The starting design is a nanobody set against the asymmetrical bis(5'-nucleosyl)-tetraphosphatase of Cuniculiplasma, with its first two binding loops, CDR1 and CDR2, supplying most of the contact.

Target sequence: MVHESSSGIVIFRRMNEIQFLFLMKKDGNLDFPKGHIEKGENKTDAALRETLEETGIECKIIPGFEEKTDYYFYYDKNNIHKDLTLFLGEVEKNVKVKTSDEHEAYVWLNYDESLKFLKFDNQKNIITKAYNFIKEKLYVENN

Starting design: DVQLQASGGGSVQAGGSLRLSCVASQNVLNNYQIGWYRQVPGSQRERVALIIADNTVLAGSVEGRFTISRDNAKNSIYLQMNNLKPEDSAVYYCRASRLKDYWGQGTQVTVSS

Modelled complex:
Amino acid sequence: MVHESSSGIVIFRRMNEIQFLFLMKKDGNLDFPKGHIEKGENKTDAALRETLEETGIECKIIPGFEEKTDYYFYYDKNNIHKDLTLFLGEVEKNVKVKTSDEHEAYVWLNYDESLKFLKFDNQKNIITKAYNFIKEKLYVENN
Amino acid sequence: DVQLQASGGGSVQAGGSLRLSCVASQNVLNNYQIGWYRQVPGSQRERVALIIADNTVLAGSVEGRFTISRDNAKNSIYLQMNNLKPEDSAVYYCRASRLKDYWGQGTQVTVSS
Repeated sequence: MVHESSSGIVIFRRMNEIQFLFLMKKDGNLDFPKGHIEKGENKTDAALRETLEETGIECKIIPGFEEKTDYYFYYDKNNIHKDLTLFLGEVEKNVKVKTSDEHEAYVWLNYDESLKFLKFDNQKNIITKAYNFIKEKLYVENN
Repeated sequence: DVQLQASGGGSVQAGGSLRLSCVASQNVLNNYQIGWYRQVPGSQRERVALIIADNTVLAGSVEGRFTISRDNAKNSIYLQMNNLKPEDSAVYYCRASRLKDYWGQGTQVTVSS
């Protein structure tokens, strides 16, 4: 069994409604900013580094949100177990996004659009948890 | 199944403009990644412009010159192409995609020097 670990950040901004940032892969699929955890790195350092590399964004990880998902696949006669840890980060509405050469584009989607355009159920589950966390922990304190 | 009918291509001198249209057989454009691709003989189709919800995505080579739009009442998407260059010559295909890809038949754009 080969194990691969990645981390990233669910990035959101506050417009008229909450919007999440996704990166578009060359096949058109949308995904979170994320990447492999390197030797000597913890999950939060990797998430911040990969976010900066893939989007040009420096953001702070919001405490209290850490979601893990995993999956298995078969490649080159090996069973591979991948795990992904996602943190949460807020950015200003005017943030500039500069995608790396690995991605075709970036998009901002609200919650309903995220559920519509994300392909995989684990991605939708993560967005739902992030949205509920933001609404329950972050918006209530503005009043 | 979604059927897509592309039109609006033609020949134009460099610096000119063309407007491509693509009509969908069903009112589904809000639920799909929709847009335009182009292809020269012997090459892969390349993305030109997409609409995903309220986001528009343009290839760097056409940014500032091309605009993509849609009219949901007419089940149509459009590509306005300004300041055309010879390297924009290609067959232009519209695409609608969610779980499966639907492609129009293509419309030829030829830009002469």

The binder's Asn31, Gln33, Ile52 and Ala53 meet a target helix bearing Glu113, Lys116 and Phe117. Its Leu50, Asn55 and Val57 lie along target Met24, Val107 and Ala105 respectively, and framework Arg47 pairs with target Glu104.

All structures and binding effects here are computed and would need experiments to confirm them. Each round edits the incumbent, the best design so far, and numbering runs sequentially along each chain.

## Round 1

Does the nanobody bind better with tyrosine in place of Asn31 (CDR1) and methionine in place of Ile52 (CDR2)?

Result: No, it is predicted to bind far worse. Methionine extends beyond target Phe117 to Leu30, Val107 and Leu109, but tyrosine gives up the hydrogen bond to target Lys116. That loss may outweigh the added packing, though either edit could be responsible.

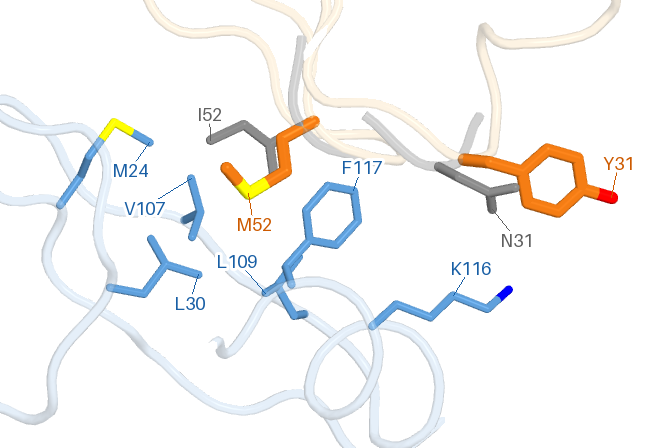
Tyr31 and Met52 near target Lys116 and Phe117, with old side chains gray, new ones orange and target residues blue. The close-ups each come from a single predicted structure, whose polar contacts are dashed; some don't hold up in repeat predictions, and the text doesn't count them.

## Round 2

Is it a worse binder with aspartate in place of Asn31 and isoleucine in place of Val57 (CDR2)?

Result: No, it is predicted to bind better, and both edits are kept. Aspartate's negative charge turns the hydrogen bond with target Lys116 into a salt bridge. Isoleucine, one carbon larger than valine, still touches target Ala105 and also reaches Met24. Both changes plausibly help.

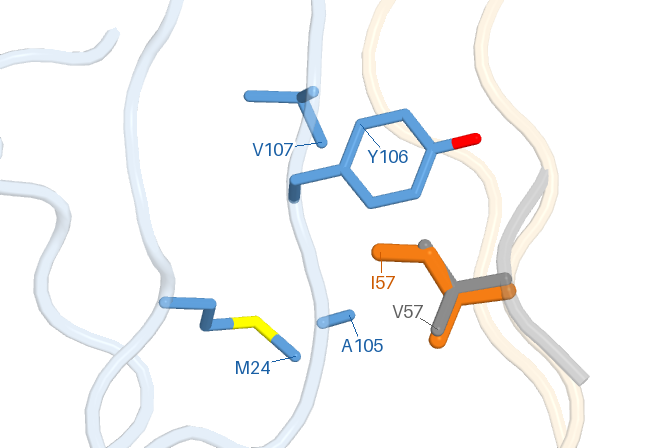
Isoleucine in place of Val57, beside target Met24 and Ala105.

## Round 3

Up, down or flat: binding with tryptophan in place of Ile57 and isoleucine in place of Ser97 (CDR3)?

Result: Down sharply, in the prediction. Tryptophan spreads over target Glu104, Ala105 and Tyr106 but leaves Met24. Ile97 only grazes target Asp27 and Gly28, where serine had no lasting contact. Weaker packing around Met24 may be part of the cost.

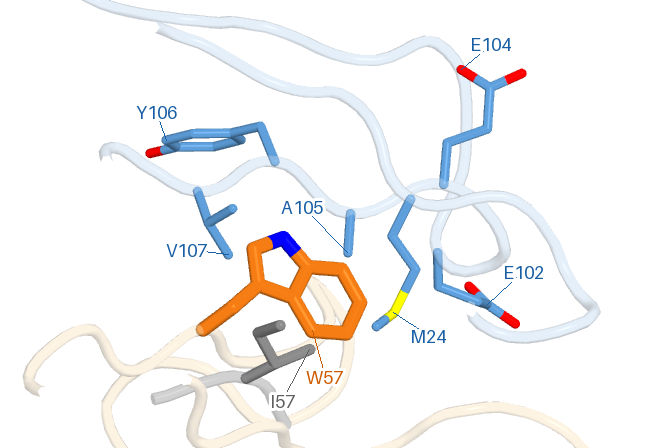
Tryptophan in place of Ile57, near target Glu104, Ala105 and Tyr106.

## Round 4

Do asparagine in place of Asp31 and isoleucine in place of Leu50 (CDR2) improve or worsen binding?

Result: Neither; they look neutral in the model, so the incumbent stays. The salt bridge to target Lys116 reverts to a hydrogen bond, and position 50 loses hold of target Met24. New contacts elsewhere may compensate, including a hydrogen bond from binder Arg95 to the backbone of target Asp27.

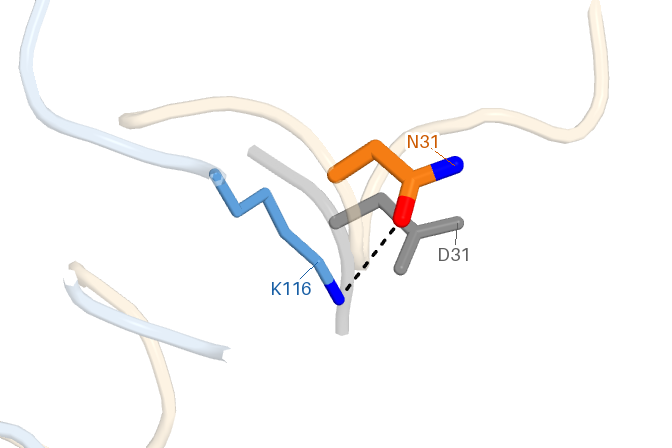
Asparagine in place of Asp31, beside target Lys116.

## Round 5

Does the nanobody bind better with threonine in place of both Tyr32 (CDR1) and Ala53 (CDR2)?

Result: No, predicted binding is far worse. Position 32 hardly meets the target either way. Thr53 adds a hydrogen bond to target Glu113 and packing against Phe117, while binder Ile57 slips off target Met24. These contacts do not readily explain so large a drop.

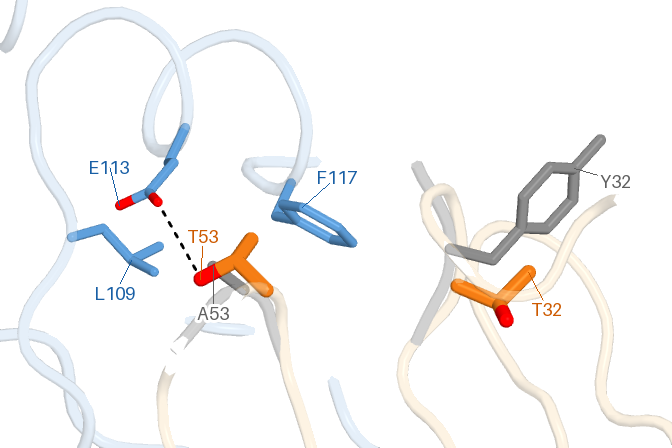
Thr32 and Thr53, with target Leu109, Glu113 and Phe117.

## Round 6

Is it a worse binder with serine in place of Asp31 and glycine in place of Ala53?

Result: Yes, it is expected to bind worse. Short, uncharged serine cannot keep the salt bridge to target Lys116, and glycine lacks the methyl group that rested on target Glu113. Binder Gln33 also leaves target Phe117, so the grip on the helix appears to loosen.

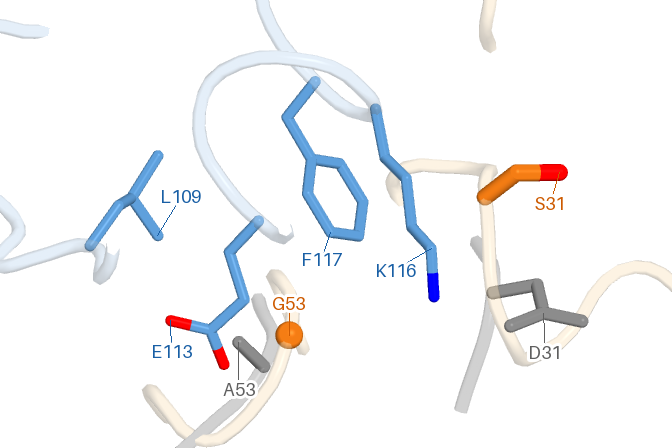
Ser31 and Gly53, with target Glu113, Lys116 and Phe117.

## Round 7

Up, down or flat: binding with isoleucine in place of Val28 and glutamate in place of Asn30, both in CDR1, plus isoleucine in place of Ser97?

Result: Down, by prediction. None of these positions makes firm contact before or after. Binder Ile57 loses target Met24 while other contacts form, leaving the cause unclear.

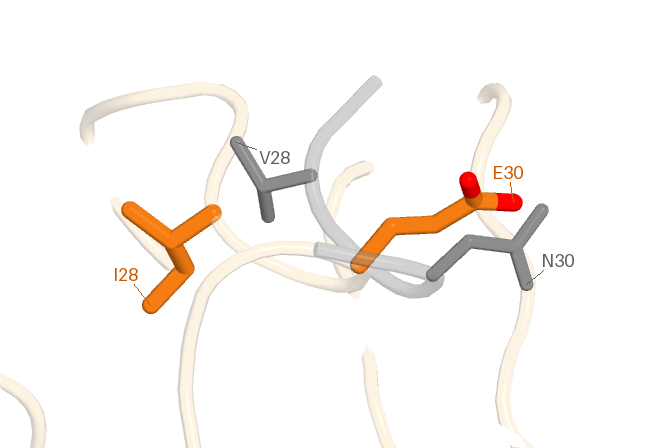
Binder Ile28 and Glu30, with no target residue near enough to draw.

## Round 8

Do phenylalanine in place of Ala53 and tyrosine in place of Asn55 (CDR2) improve or worsen binding?

Result: They worsen predicted binding greatly, and the model cannot place the nanobody reliably. Alanine sat against target Glu113, while asparagine touched target Val107 and hydrogen-bonded to the Trp108 backbone. Two aromatic rings may be too bulky here.

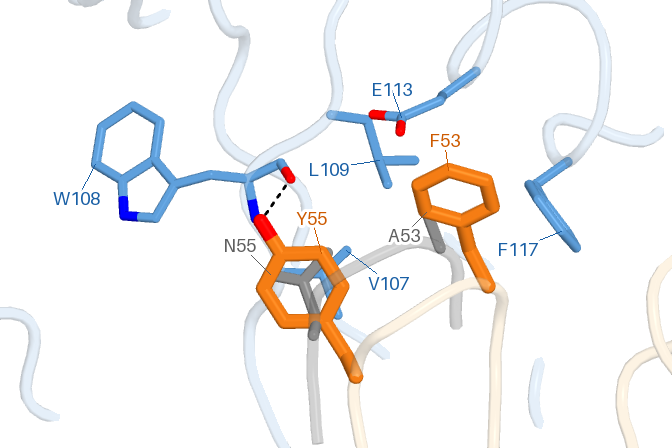
Phe53 and Tyr55, with target Val107, Trp108, Glu113 and Phe117.

## Round 9

Does the nanobody bind better with isoleucine in place of Leu50, tryptophan in place of Ile57 and isoleucine in place of Ser97?

Result: Yes, it is predicted to bind better, and all three edits carry forward. Ile50 holds target Met24, Trp57 trades Met24 for a broad contact from target His103 to Tyr106, and Ile97 settles against target Gly28. Binder Arg47 exchanges its salt bridge for a hydrogen bond to the target Lys25 backbone, and binder Asp54 escapes the like charge of target Glu113.

Only Ile50 separates this design from round 3, so it makes the difference in this combination, although it brought no net gain in round 4. Its branched shape may let the neighbouring residues fit differently.

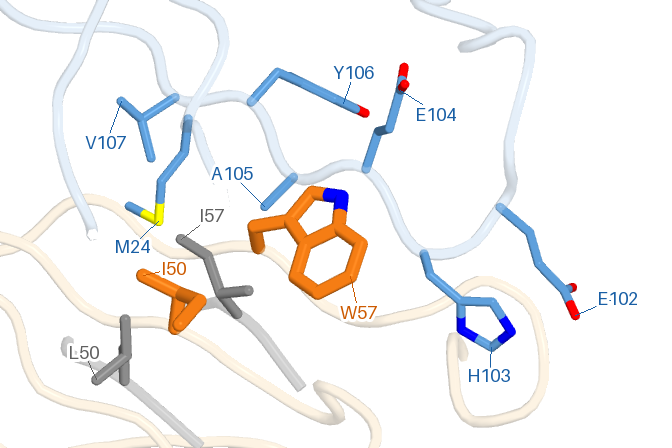
Ile50 and Trp57, with target Met24 and His103 through Tyr106.

## Round 10

Is it a worse binder with threonine in place of Asp31, alanine in place of Ile52 and isoleucine in place of Ala59 (CDR2)?

Result: Yes, far worse by prediction, with no dependable binding position. Threonine removes the charge facing target Lys116. Alanine is probably too small to cover target Met24, Val107, Leu109 and Phe117 as Ile52 does in the incumbent. Ala59 only brushed target Glu102.

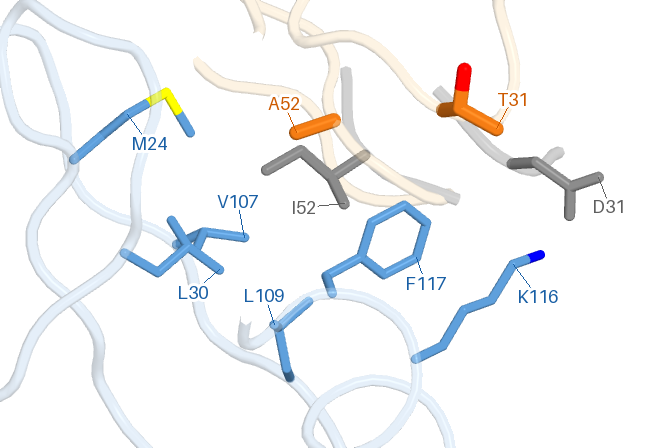
Thr31 and Ala52, with target Val107, Leu109, Lys116 and Phe117.

## Round 11

Up, down or flat: binding with valine in place of Tyr32 and tyrosine in place of Asn55?

Result: Down, as modelled. Position 32 stays peripheral. Tyr55 lies along target Tyr106, Val107 and Trp108, but loses asparagine's contact with target Leu109 and hydrogen bond to Glu113. Binder Asp54 again approaches that glutamate, suggesting that a favorable polar contact gives way to repulsion.

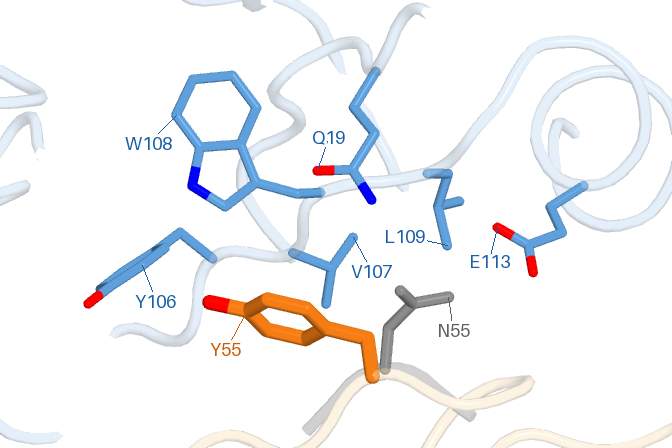
Tyrosine in place of Asn55, near target Tyr106, Val107, Trp108 and Glu113.

## Round 12

Do tyrosine in place of Asn30 and glutamate in place of Gln33 (CDR1) improve or worsen binding?

Result: They worsen it markedly in the prediction. Position 30 loses its backbone hydrogen bond to target Lys116. Gln33 nestled against target Met24, Gly28 and Phe117 and hydrogen-bonded to the Gly28 backbone, whereas glutamate scarcely touches them. A charge probably suits this largely nonpolar spot poorly.

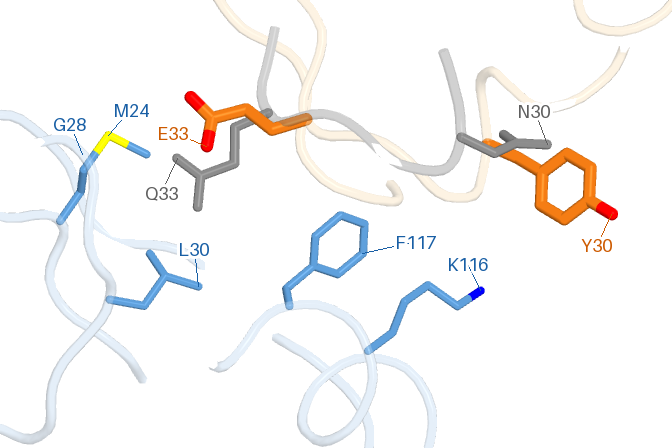
Tyr30 and Glu33, with target Met24, Gly28, Lys116 and Phe117.

## Round 13

Does the nanobody bind better with tryptophan in place of Ile52, histidine in place of Ala53 and methionine in place of Ala59?

Result: No, predicted binding is far worse, and the placement is uncertain. All three side chains grow. Ile52 already filled the target's hydrophobic patch and Ala53 abutted target Glu113, so crowding is plausible.

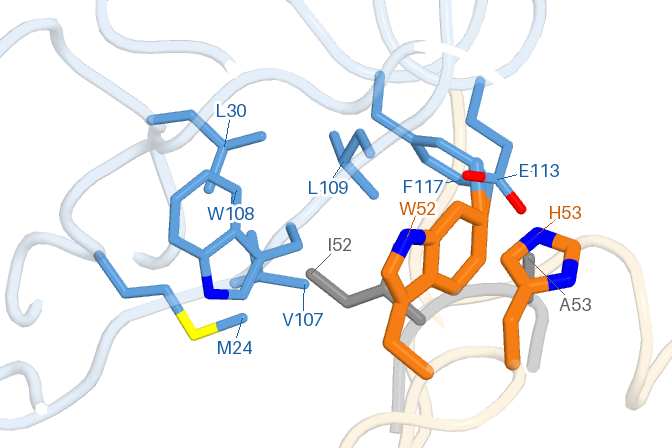
Trp52 and His53, with target Val107, Leu109, Glu113 and Phe117.

## Round 14

Is it a worse binder with arginine in place of Asp31, lysine in place of Ala53 and arginine in place of Asn55?

Result: Yes, it is computed to bind far worse, and no trustworthy arrangement emerges. Arg31 would bring positive charge toward target Lys116, aspartate's former partner. Lys53 and Arg55 might attract target Glu113, but may be too long for the space beside it.

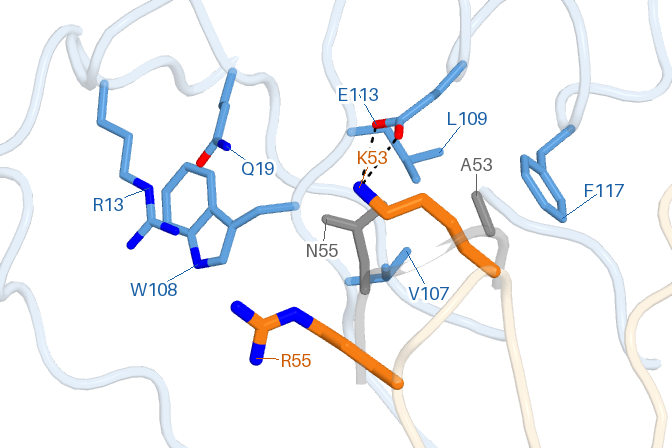
Lys53 and Arg55, with target Trp108, Leu109, Glu113 and Phe117.

## Round 15

Up, down or flat: binding with glutamate in place of Asn30 and methionine in place of Ile34 (CDR1)?

Result: Up, by prediction, and both edits are kept. Position 30 loses its backbone hydrogen bond to target Lys116, position 34 remains off the interface, and binder Ile52 leaves target Met24. The contacts do not explain the gain. Long-range attraction to Lys116 or altered loop support is possible, though Glu30 also featured in round 7's decline.

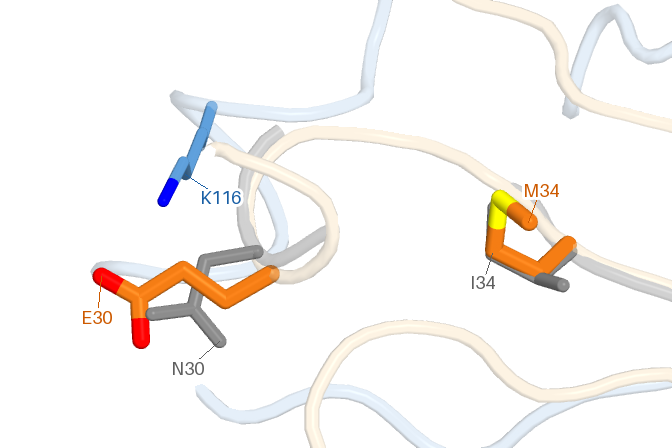
Glu30 and Met34, with target Lys116.

## What the target wants

The best design overall comes from round 15 and is predicted to bind far better than the start, with a confidently modelled interface. It carries the edits Glu30, Asp31, Met34, Ile50, Trp57 and Ile97.

Final design: DVQLQASGGGSVQAGGSLRLSCVASQNVLEDYQMGWYRQVPGSQRERVAIIIADNTWLAGSVEGRFTISRDNAKNSIYLQMNNLKPEDSAVYYCRAIRLKDYWGQGTQVTVSS

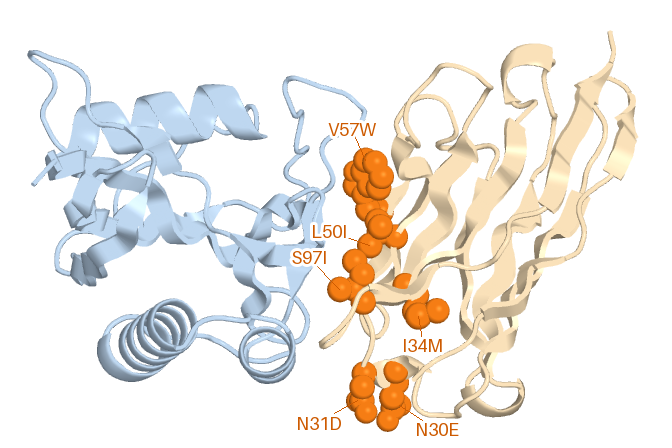
The final complex, with the target pale blue, the binder pale orange and side chains that differ from the start as orange spheres.

Along the target helix, the predictions favor aspartate at binder position 31 facing Lys116, though asparagine can serve, and a small alanine at 53 against Glu113. They favor a medium-sized hydrophobic Ile52 on target Val107, Leu109 and Phe117, and Trp57 across target His103 to Tyr106 when accompanied by Ile50 on target Met24.

The favored polar contacts largely reach the target's backbone: binder Gln33 to Gly28, Asn55 to Trp108, Arg47 to Met24 and Lys25, and Arg95 to Lys26.

The predictions argue against enlarging or removing the side chain at binder position 53, changing the size of Ile52 drastically, putting bulk at 55, or placing positive charge at 31 or negative charge at 33. Since every round combines edits, these preferences remain inferences, and a residue that fares poorly in one combination can do well in another.